# Nanobody substitutions against a Sutterella NosL family protein

The target is a NosL family protein from Sutterella: MNFTARLAGVAAALCLSFGTVAADNGTQPITDQDQCHSCDMWITKYPGPKAEIVTKSGHVYKFCSTKCMTCTLLRRGESDKIAGIWVNDMVGNDWEHPDATFIDAKTAWYVQGSSRKATMGKSLASFSTEEAAVAFRKEFGGTLYRWNDLTKEILGCKVPKKPTVPME

The starting nanobody, numbered sequentially along its chain: QVQLQESGGGLVQAGGSLRLSCAASGTLEDFFLVGWYRQAPGKERELVAGINSDGITVYADSVKSRFTISRDNAKNTVYLQMNSLKPEDTAVYYCAAREFLSPVYRYWGQGTQVTVSS

Modelled complex:
């Protein structure tokens, strides 16, 4: 009777062969159609690491740079709508055209203030390993940080002058 | 709540200039990005220019160098200076604003018509 042949052929091979880690974190590739959530700049026109915020509803907000996203979060706080905060992993990645490799921003190693430029001039480079961050700093300069060390002052975030009249 | 009101549209000959104003009322502390959009008949609405809370600007390629977006914090107003106008700039122009982590521009003005005659 053919009951044993039914289970072996179809489900196991398809379920186990993919390991869809990037899709599981909810991030999306950045395309030429994407604009920065913070400034509406066309994201792929600029070099350097990109960033994404994934909400609990599954919506993805894309940013033209790690610095742009991080300054925004430092100014506005981390809303309880956020499920994950993601930055490009620049280990083995192309500075001019980063691929879709994203890592948890809170676990990353950062180099601030190197000679490598990003969307807004000075960059905040992000790496999955300390060794890669140290190598980057040796070549391009800058200072190593972890997520919890980052401040508006360290990043040089522009803080708008108090809006003269809020658009209520 | 926030209300946006455009002004400054009208009829102008090609090569002329107009200055659009977007006056805001209500509470804007959560406003993150203010943009000018336009929609010509039969076409999709498109971004013309944007300015964020840090003063960073972006322009559509079709208007770059001819249009300038600016912000007057004292008057709570965003401007679009439009120079060297062309017939293809004819559209309804909208001011819009978006909050942090909003998937849509929630606040829109009613629009102002710009007509450029040859």
């Amino acid at each position: 009777m053919n009951f044993t042949a039914r289970l072996a052929g179809v489900a196991a091979a398809l379920c186990l062969s993919f390991g869809t880690v990037a899709a599981d974190n909810g991030t999306q590739p950045i395309t030429d159609q994407d604009q920065c959530h913070s400034c509406d700049m066309w994201i792929t026109k600029y070099p350097g690491p990109k960033a994404e915020i994934v909400t609990k509803s599954g919506h993805v907000y894309k940013f033209c740079s790690t610095k742009c996203m991080t300054c925004t979060l430092l100014r506005r706080g981390e809303s309880d709508k956020i499920a994950g905060i993601w930055v490009n992993d620049m280990v083995g990645n192309d500075w001019e055209h980063p691929d879709a490799t994203f890592i948890d921003a809170k676990t990353a190693w950062y180099v601030q203030g190197s000679s490598r430029k990003a969307t807004m001039g000075k960059s905040l480079a992000s790496f999955s390993t300390e060794e890669a961050a140290v190598a980057f700093r040796k070549e391009f300069g800058g200072t190593l940080y972890r997520w919890n060390d980052l401040t508006k002052e360290i990043l040089g975030c522009k803080v708008p002058k108090k809006p003269t009249v809020p658009m209520e | 709540q926030v209300q946006l009101q455009e002004s400054g549209g009208g009829l102008v000959q090609a090569g002329g200039s107009l200055r659009l104003s977007c006056a805001a009322s209500g509470t804007l502390e959560d406003f993150f990005l203010v943009g000018w959009y336009r929609q010509a008949p039969g076409k999709e609405r498109e971004l013309v220019a944007g300015i964020n809370s840090d003063g960073i600007t972006v322009y559509a390629d079709s208007v770059k160098s001819r249009f300038t977006i600016s912000r007057d914090n004292a008057k709570n107003t965003v401007y679009l200076q439009m120079n060297s106008l062309k017939p293809e700039d004819t559209a309804v122009y909208y001011c819009a604003a978006r909050e942090f982590l909003s998937p849509v521009y929630r606040y829109w003005g009613q629009g102002t018509q710009v007509t450029v005659s040859s």

All structures and binding effects here are computed estimates, and none has been tested experimentally.

## R98→E/S102→A

With R98→E/S102→A, the binder is predicted to hold the target less tightly. In the starting design, CDR3 residue R98 forms a salt bridge with target D40 and a hydrogen bond to the backbone of target H37, while S102 only grazes the target. The candidate has no reliable pose, but placing a carboxylate near D40 is the likelier problem. The starting design remains the current lead.

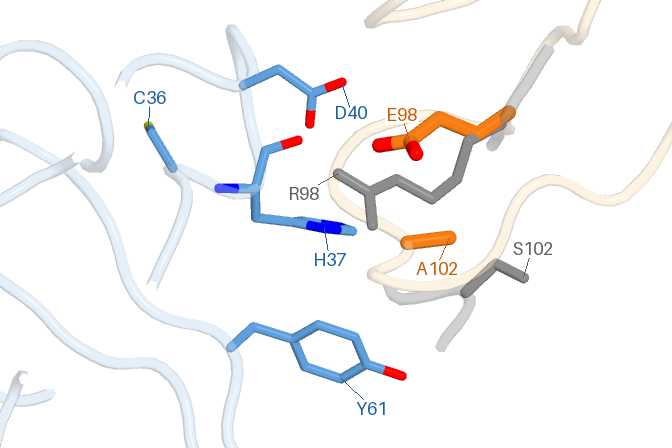
R98→E/S102→A overlaid on the earlier pose, with old side chains gray, new ones orange, and target C36, H37, D40 and Y61 blue. Only one of the repeated predictions is pictured each time, with dashes for its possible hydrogen bonds; the discussion ignores those that don't recur across predictions.

## S53→K/L101→P

The predicted outcome for S53→K/L101→P, against the current lead, is a loss. Binder L101 rests against target I53, Y61 and I82, and its backbone hydrogen-bonds to H37, Y61 and K81. Binder S53, in CDR2, skims target R75 and P160. Without a dependable model, two explanations remain open: proline restricts the backbone and removes its amide hydrogen, and lysine brings positive charge near an arginine.

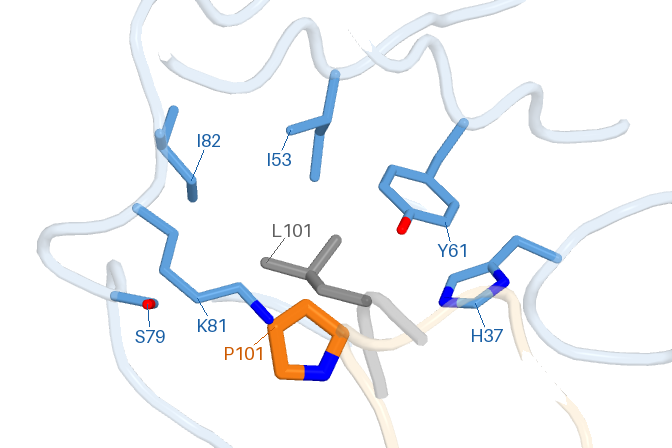
L101→P overlaid on the earlier pose, beside target H37, I53, Y61, K81 and I82.

## G26→I/E29→I

There is reason to expect that G26→I/E29→I weakens binding. These CDR1 residues make only glancing contact, G26 with target M167 and E29 with target R76. The candidate cannot be placed confidently, and those contacts do not explain the loss.

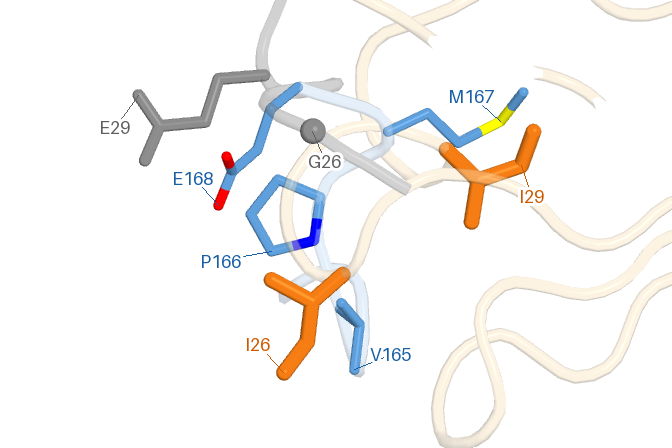
G26→I/E29→I overlaid on the earlier pose, near target V165, P166, M167 and E168.

## V58→N/R98→K

With V58→N/R98→K, the binder is predicted to grip the target more tightly. In CDR2, V58 lies against target D40 and M41; asparagine keeps the M41 contact and adds a hydrogen bond to the D40 backbone. Binder K98 preserves the D40 salt bridge but drops arginine's bond to target H37, and binder D30 loses its backbone bond to target R76. The new hydrogen bond may outweigh these losses, though neither substitution is tested alone. Both carry forward in the current lead.

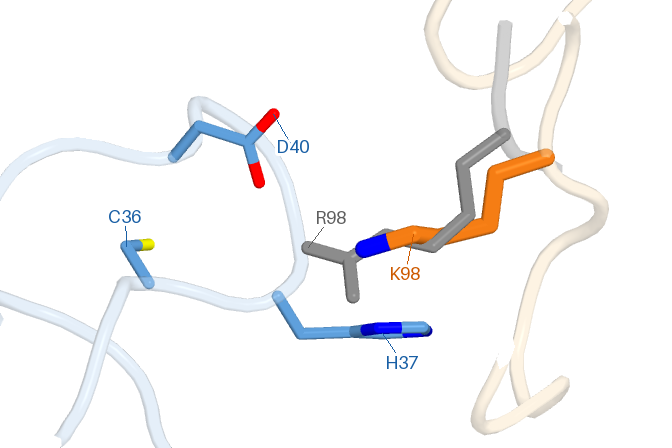
R98→K beside target C36, H37 and D40.

## K98→A/F100→Q

Against the current lead, K98→A/F100→Q comes out as a large predicted loss. Alanine cannot replace the salt bridge from binder K98 to target D40, and polar glutamine is probably a poor substitute for the F100 ring, which nestles against target H37, I53, T72 and R76. No trustworthy pose emerges, and either substitution could be responsible.

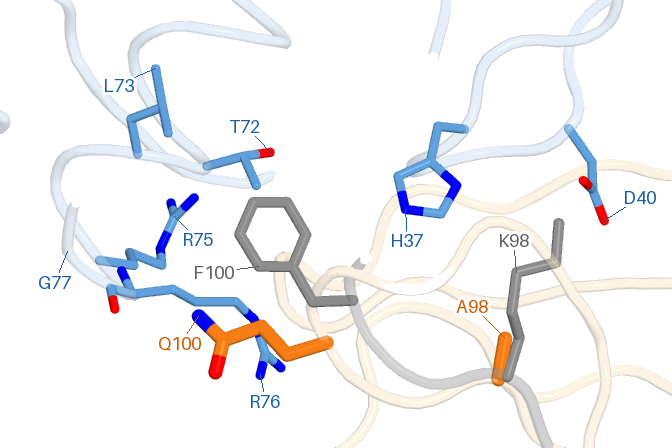
K98→A/F100→Q overlaid on the earlier pose, with target H37, D40, T72, L73 and R76.

## F32→W/G55→S

Expect F32→W/G55→S to make binding much weaker. Binder F32 sits against target H37, S38, T72 and R76, whereas binder G55 has no consistent partner. The candidate's placement is uncertain. Tryptophan may be too bulky here, or CDR2 may need glycine's backbone freedom.

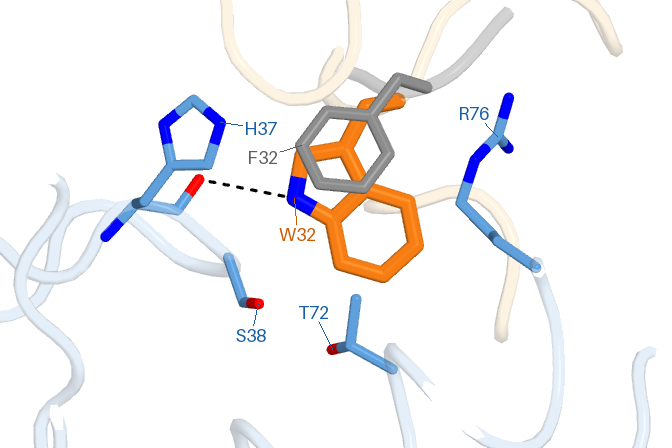
F32→W among target H37, S38, T72 and R76.

## F32→I

With F32→I, modelling suggests the binder may well bind more strongly. Isoleucine keeps the contacts with target H37 and S38 and gives up those with T72 and R76, while binder K98 gains contact with H37. A smaller hydrophobic side chain perhaps lets its neighbors settle better against this target loop. F32→I joins the current lead.

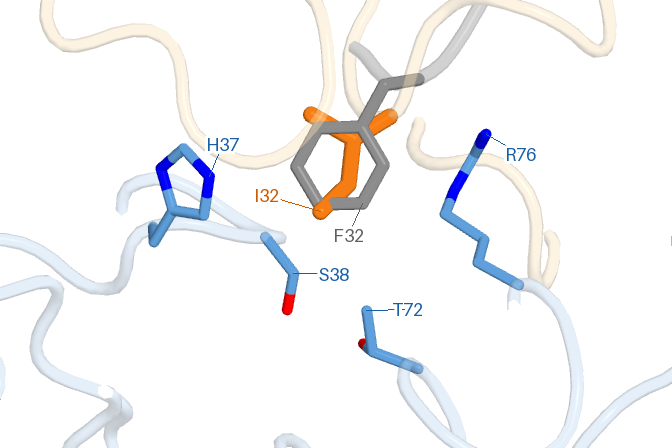
F32→I with target H37, S38, T72 and R76.

## L33→Y/L101→F

The computed result for L33→Y/L101→F is a large loss relative to the current lead. Binder Y33 touches target S38, C39 and D40, just as leucine does. Binder F101 still meets target I53 and Y61, but loses I82 and the backbone bonds to H37 and Y61.

The pose shifts, bringing gains such as a salt bridge from binder D30 to target R76, but breaking the hydrogen bonds from binder F31 to R76 and from binder N52 to target S38. A ring at 101 may unseat CDR3, although the tyrosine could also contribute.

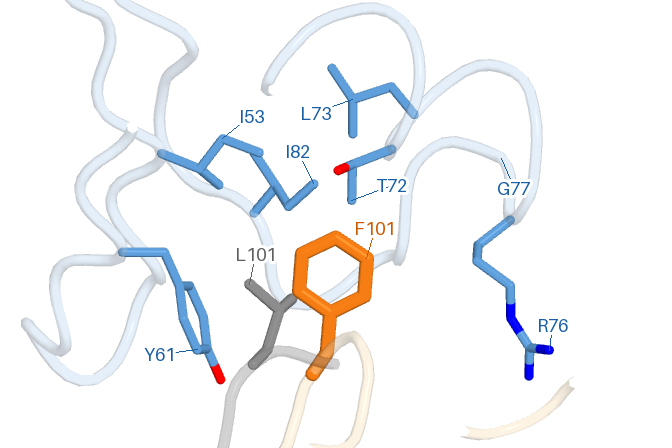
L101→F beside target I53, Y61, L73 and I82.

## N52→Y

There is reason to expect far weaker binding from N52→Y. In the current lead, this CDR2 asparagine hydrogen-bonds to the backbone of target S38. The candidate yields no convincing pose; presumably the much larger tyrosine cannot fit where a compact amide reaches the main chain.

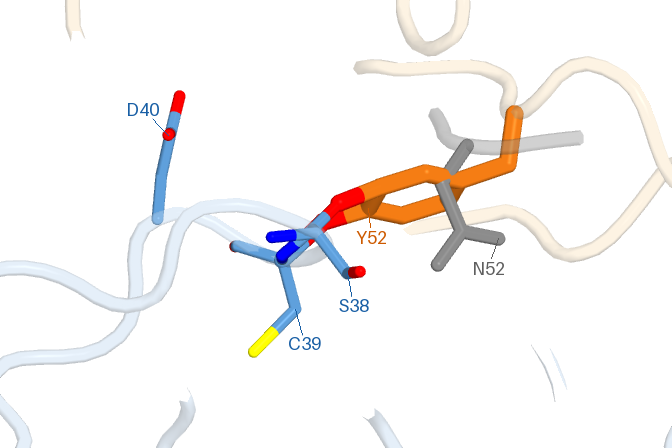
N52→Y next to target S38, C39 and D40.

## I32→N/D54→S

With I32→N/D54→S, the binder is predicted to bind far less tightly. Asparagine puts a polar group where binder I32 contacts target H37 and S38, and serine removes the charge that pairs binder D54 with target R75. Both are plausible costs, but there is no reliable structure to check them against.

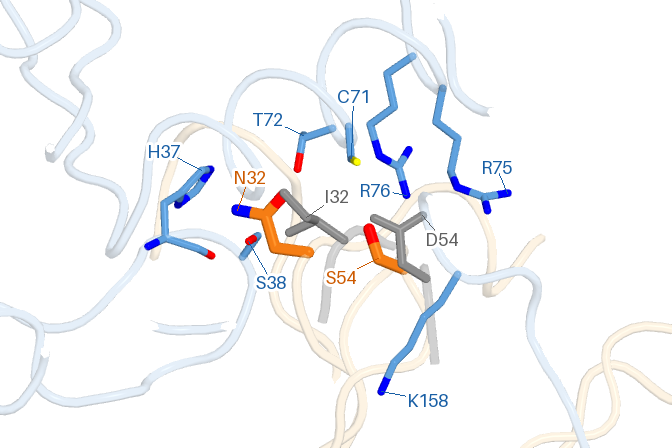
I32→N/D54→S overlaid on the earlier pose, with target H37, S38, R75 and K158.

## F31→L

Compared with the current lead, F31→L is a predicted loss. Binder F31 makes a backbone hydrogen bond to target R76, whereas L31 merely brushes that residue. Since leucine has the same backbone atoms, the ring may act indirectly, by holding CDR1 in shape.

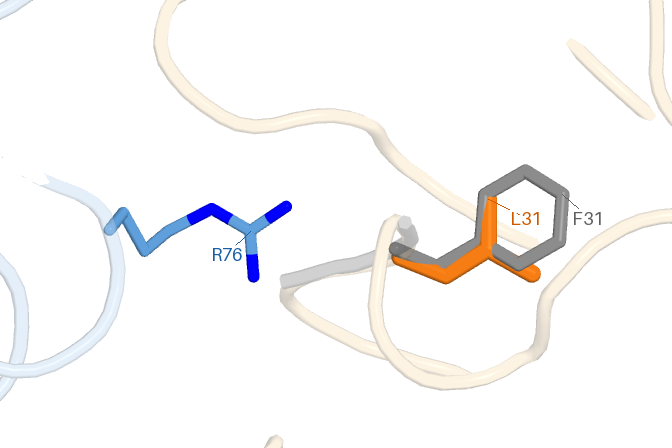
F31→L near target R76.

## L33→F/S53→D

L33→F/S53→D can be expected to strengthen binding. Binder F33 covers target S38, C39 and D40, as leucine does, but with a broader face. Where binder S53 scarcely reaches the target's helical R75 and R76, aspartate leans on R75 and forms a salt bridge with R76.

Elsewhere, binder framework residue Y37 gains hydrogen bonds to target Q35 and D40, and binder I32 trades target S38 for R76. Binder N52 loses its bond to the S38 backbone, and binder P103 its contact with target Y61. Charge pairing is an appealing explanation, but the ring's contribution cannot be separated from it. Both substitutions enter the current lead.

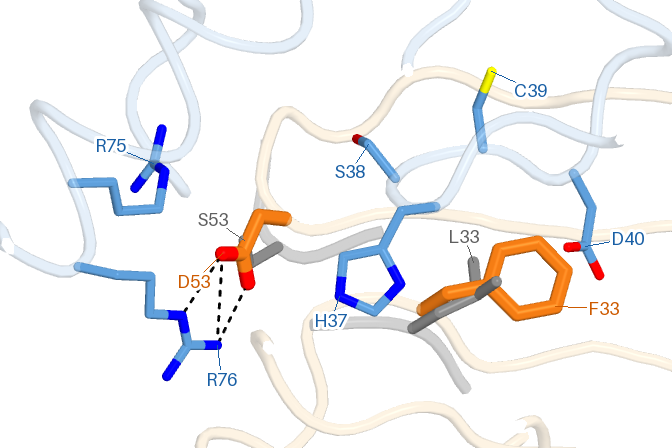
L33→F/S53→D with target S38, C39, D40, R75 and R76.

## D53→F/E99→M

With D53→F/E99→M, the binder is predicted to bind about as well as before. Binder F53 exchanges the salt bridge to target R76 for packing against C71, T72 and R75. Binder M99 makes a backbone bond to target H37, which E99 hardly contacts. The pose shifts, and binder E29 and F31 lose their backbone bonds to R76. Gains and losses appear to cancel, and the current lead is kept.

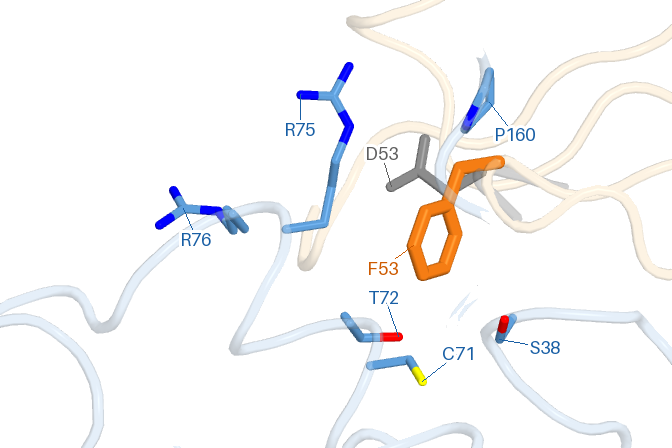
D53→F beside target C71, T72, R75 and R76.

## D54→S/E99→D

The modelled outcome for D54→S/E99→D is a large loss against the current lead. Binder D54 pairs with target R75 and lies against K158; serine manages only a faint contact with target M120. Binder D99 finds no steady partner, and the nanobody adopts a different pose. Because E99 makes so little contact to begin with, the missing salt bridge is the stronger suspect, though D54→S is not tested alone.

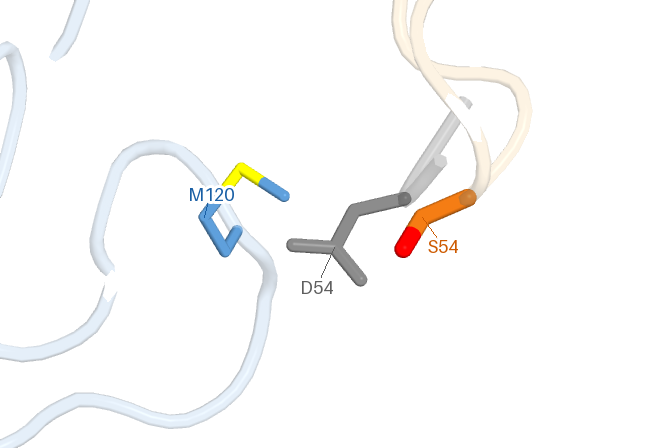
D54→S near target M120, with the old binder overlaid on the new pose.

## N58→V/L101→Y

There is reason to expect that N58→V/L101→Y makes binding much weaker. Binder V58 retains contact with target M41 but loses asparagine's hydrogen bond, which in the current lead goes to the backbone of target C39. Binder Y101 touches target T55, Y61, S79 and I82, giving up I53 and the backbone bonds to H37 and Y61. Binder F100 picks up a backbone bond to H37, but binder I32 loses target R76 and binder Y37 loses target Q35. As with phenylalanine, a ring at 101 seems to disturb the backbone's anchoring, though the reversion at 58 may share the blame.

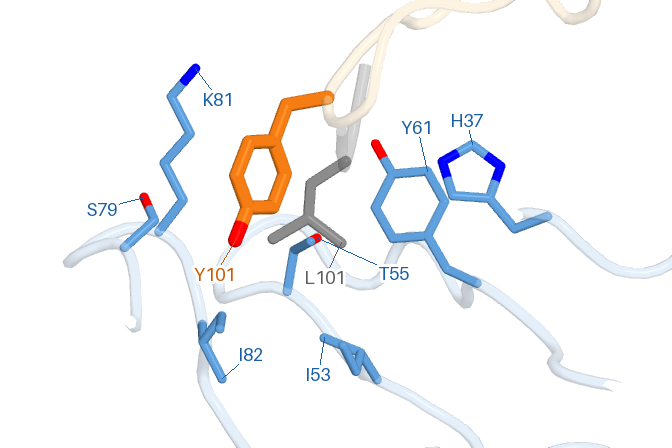
L101→Y among target H37, I53, T55, Y61, S79 and I82.

## F32→I/L33→F/S53→D/V58→N/R98→K together

The best design overall carries these five substitutions, has a confidently modelled interface, and is predicted to bind far better than the start.

Its sequence: QVQLQESGGGLVQAGGSLRLSCAASGTLEDFIFVGWYRQAPGKERELVAGINDDGITNYADSVKSRFTISRDNAKNTVYLQMNSLKPEDTAVYYCAAKEFLSPVYRYWGQGTQVTVSS

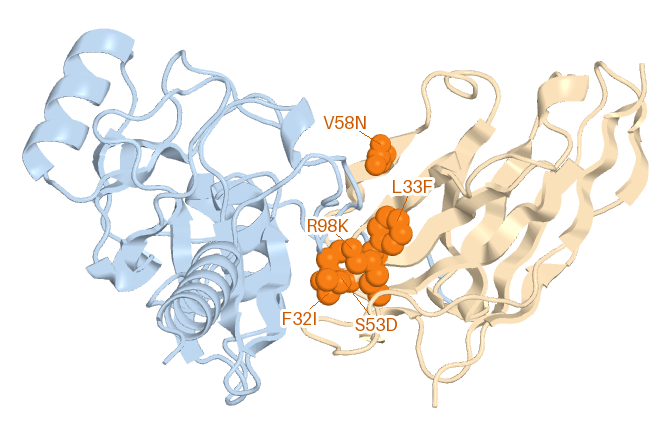
The final complex, with the target pale blue, the binder pale orange, and side chains that differ from the start as orange spheres.

Along the target loop from Q35 to M41, the predictions favor a positive residue at binder position 98 facing D40, compact asparagines at 52 and 58 for hydrogen bonding, and hydrophobic packing from I32 and F33. At the target helix bearing R75 and R76, they favor aspartates at binder 53 and 54, although phenylalanine at 53 does about as well when paired with M99. Binder F31 appears worth keeping for its backbone contact, as do F100 and L101 for packing around target I53, with the L101 backbone bonded to target H37 and Y61.

The predictions argue against tyrosine at binder 52 and leucine at 31. On the less direct evidence of paired substitutions, they also disfavor removing or reversing the charge at 98, removing it at 54, tryptophan or asparagine at 32, glutamine at 100, and proline or an aromatic ring at 101.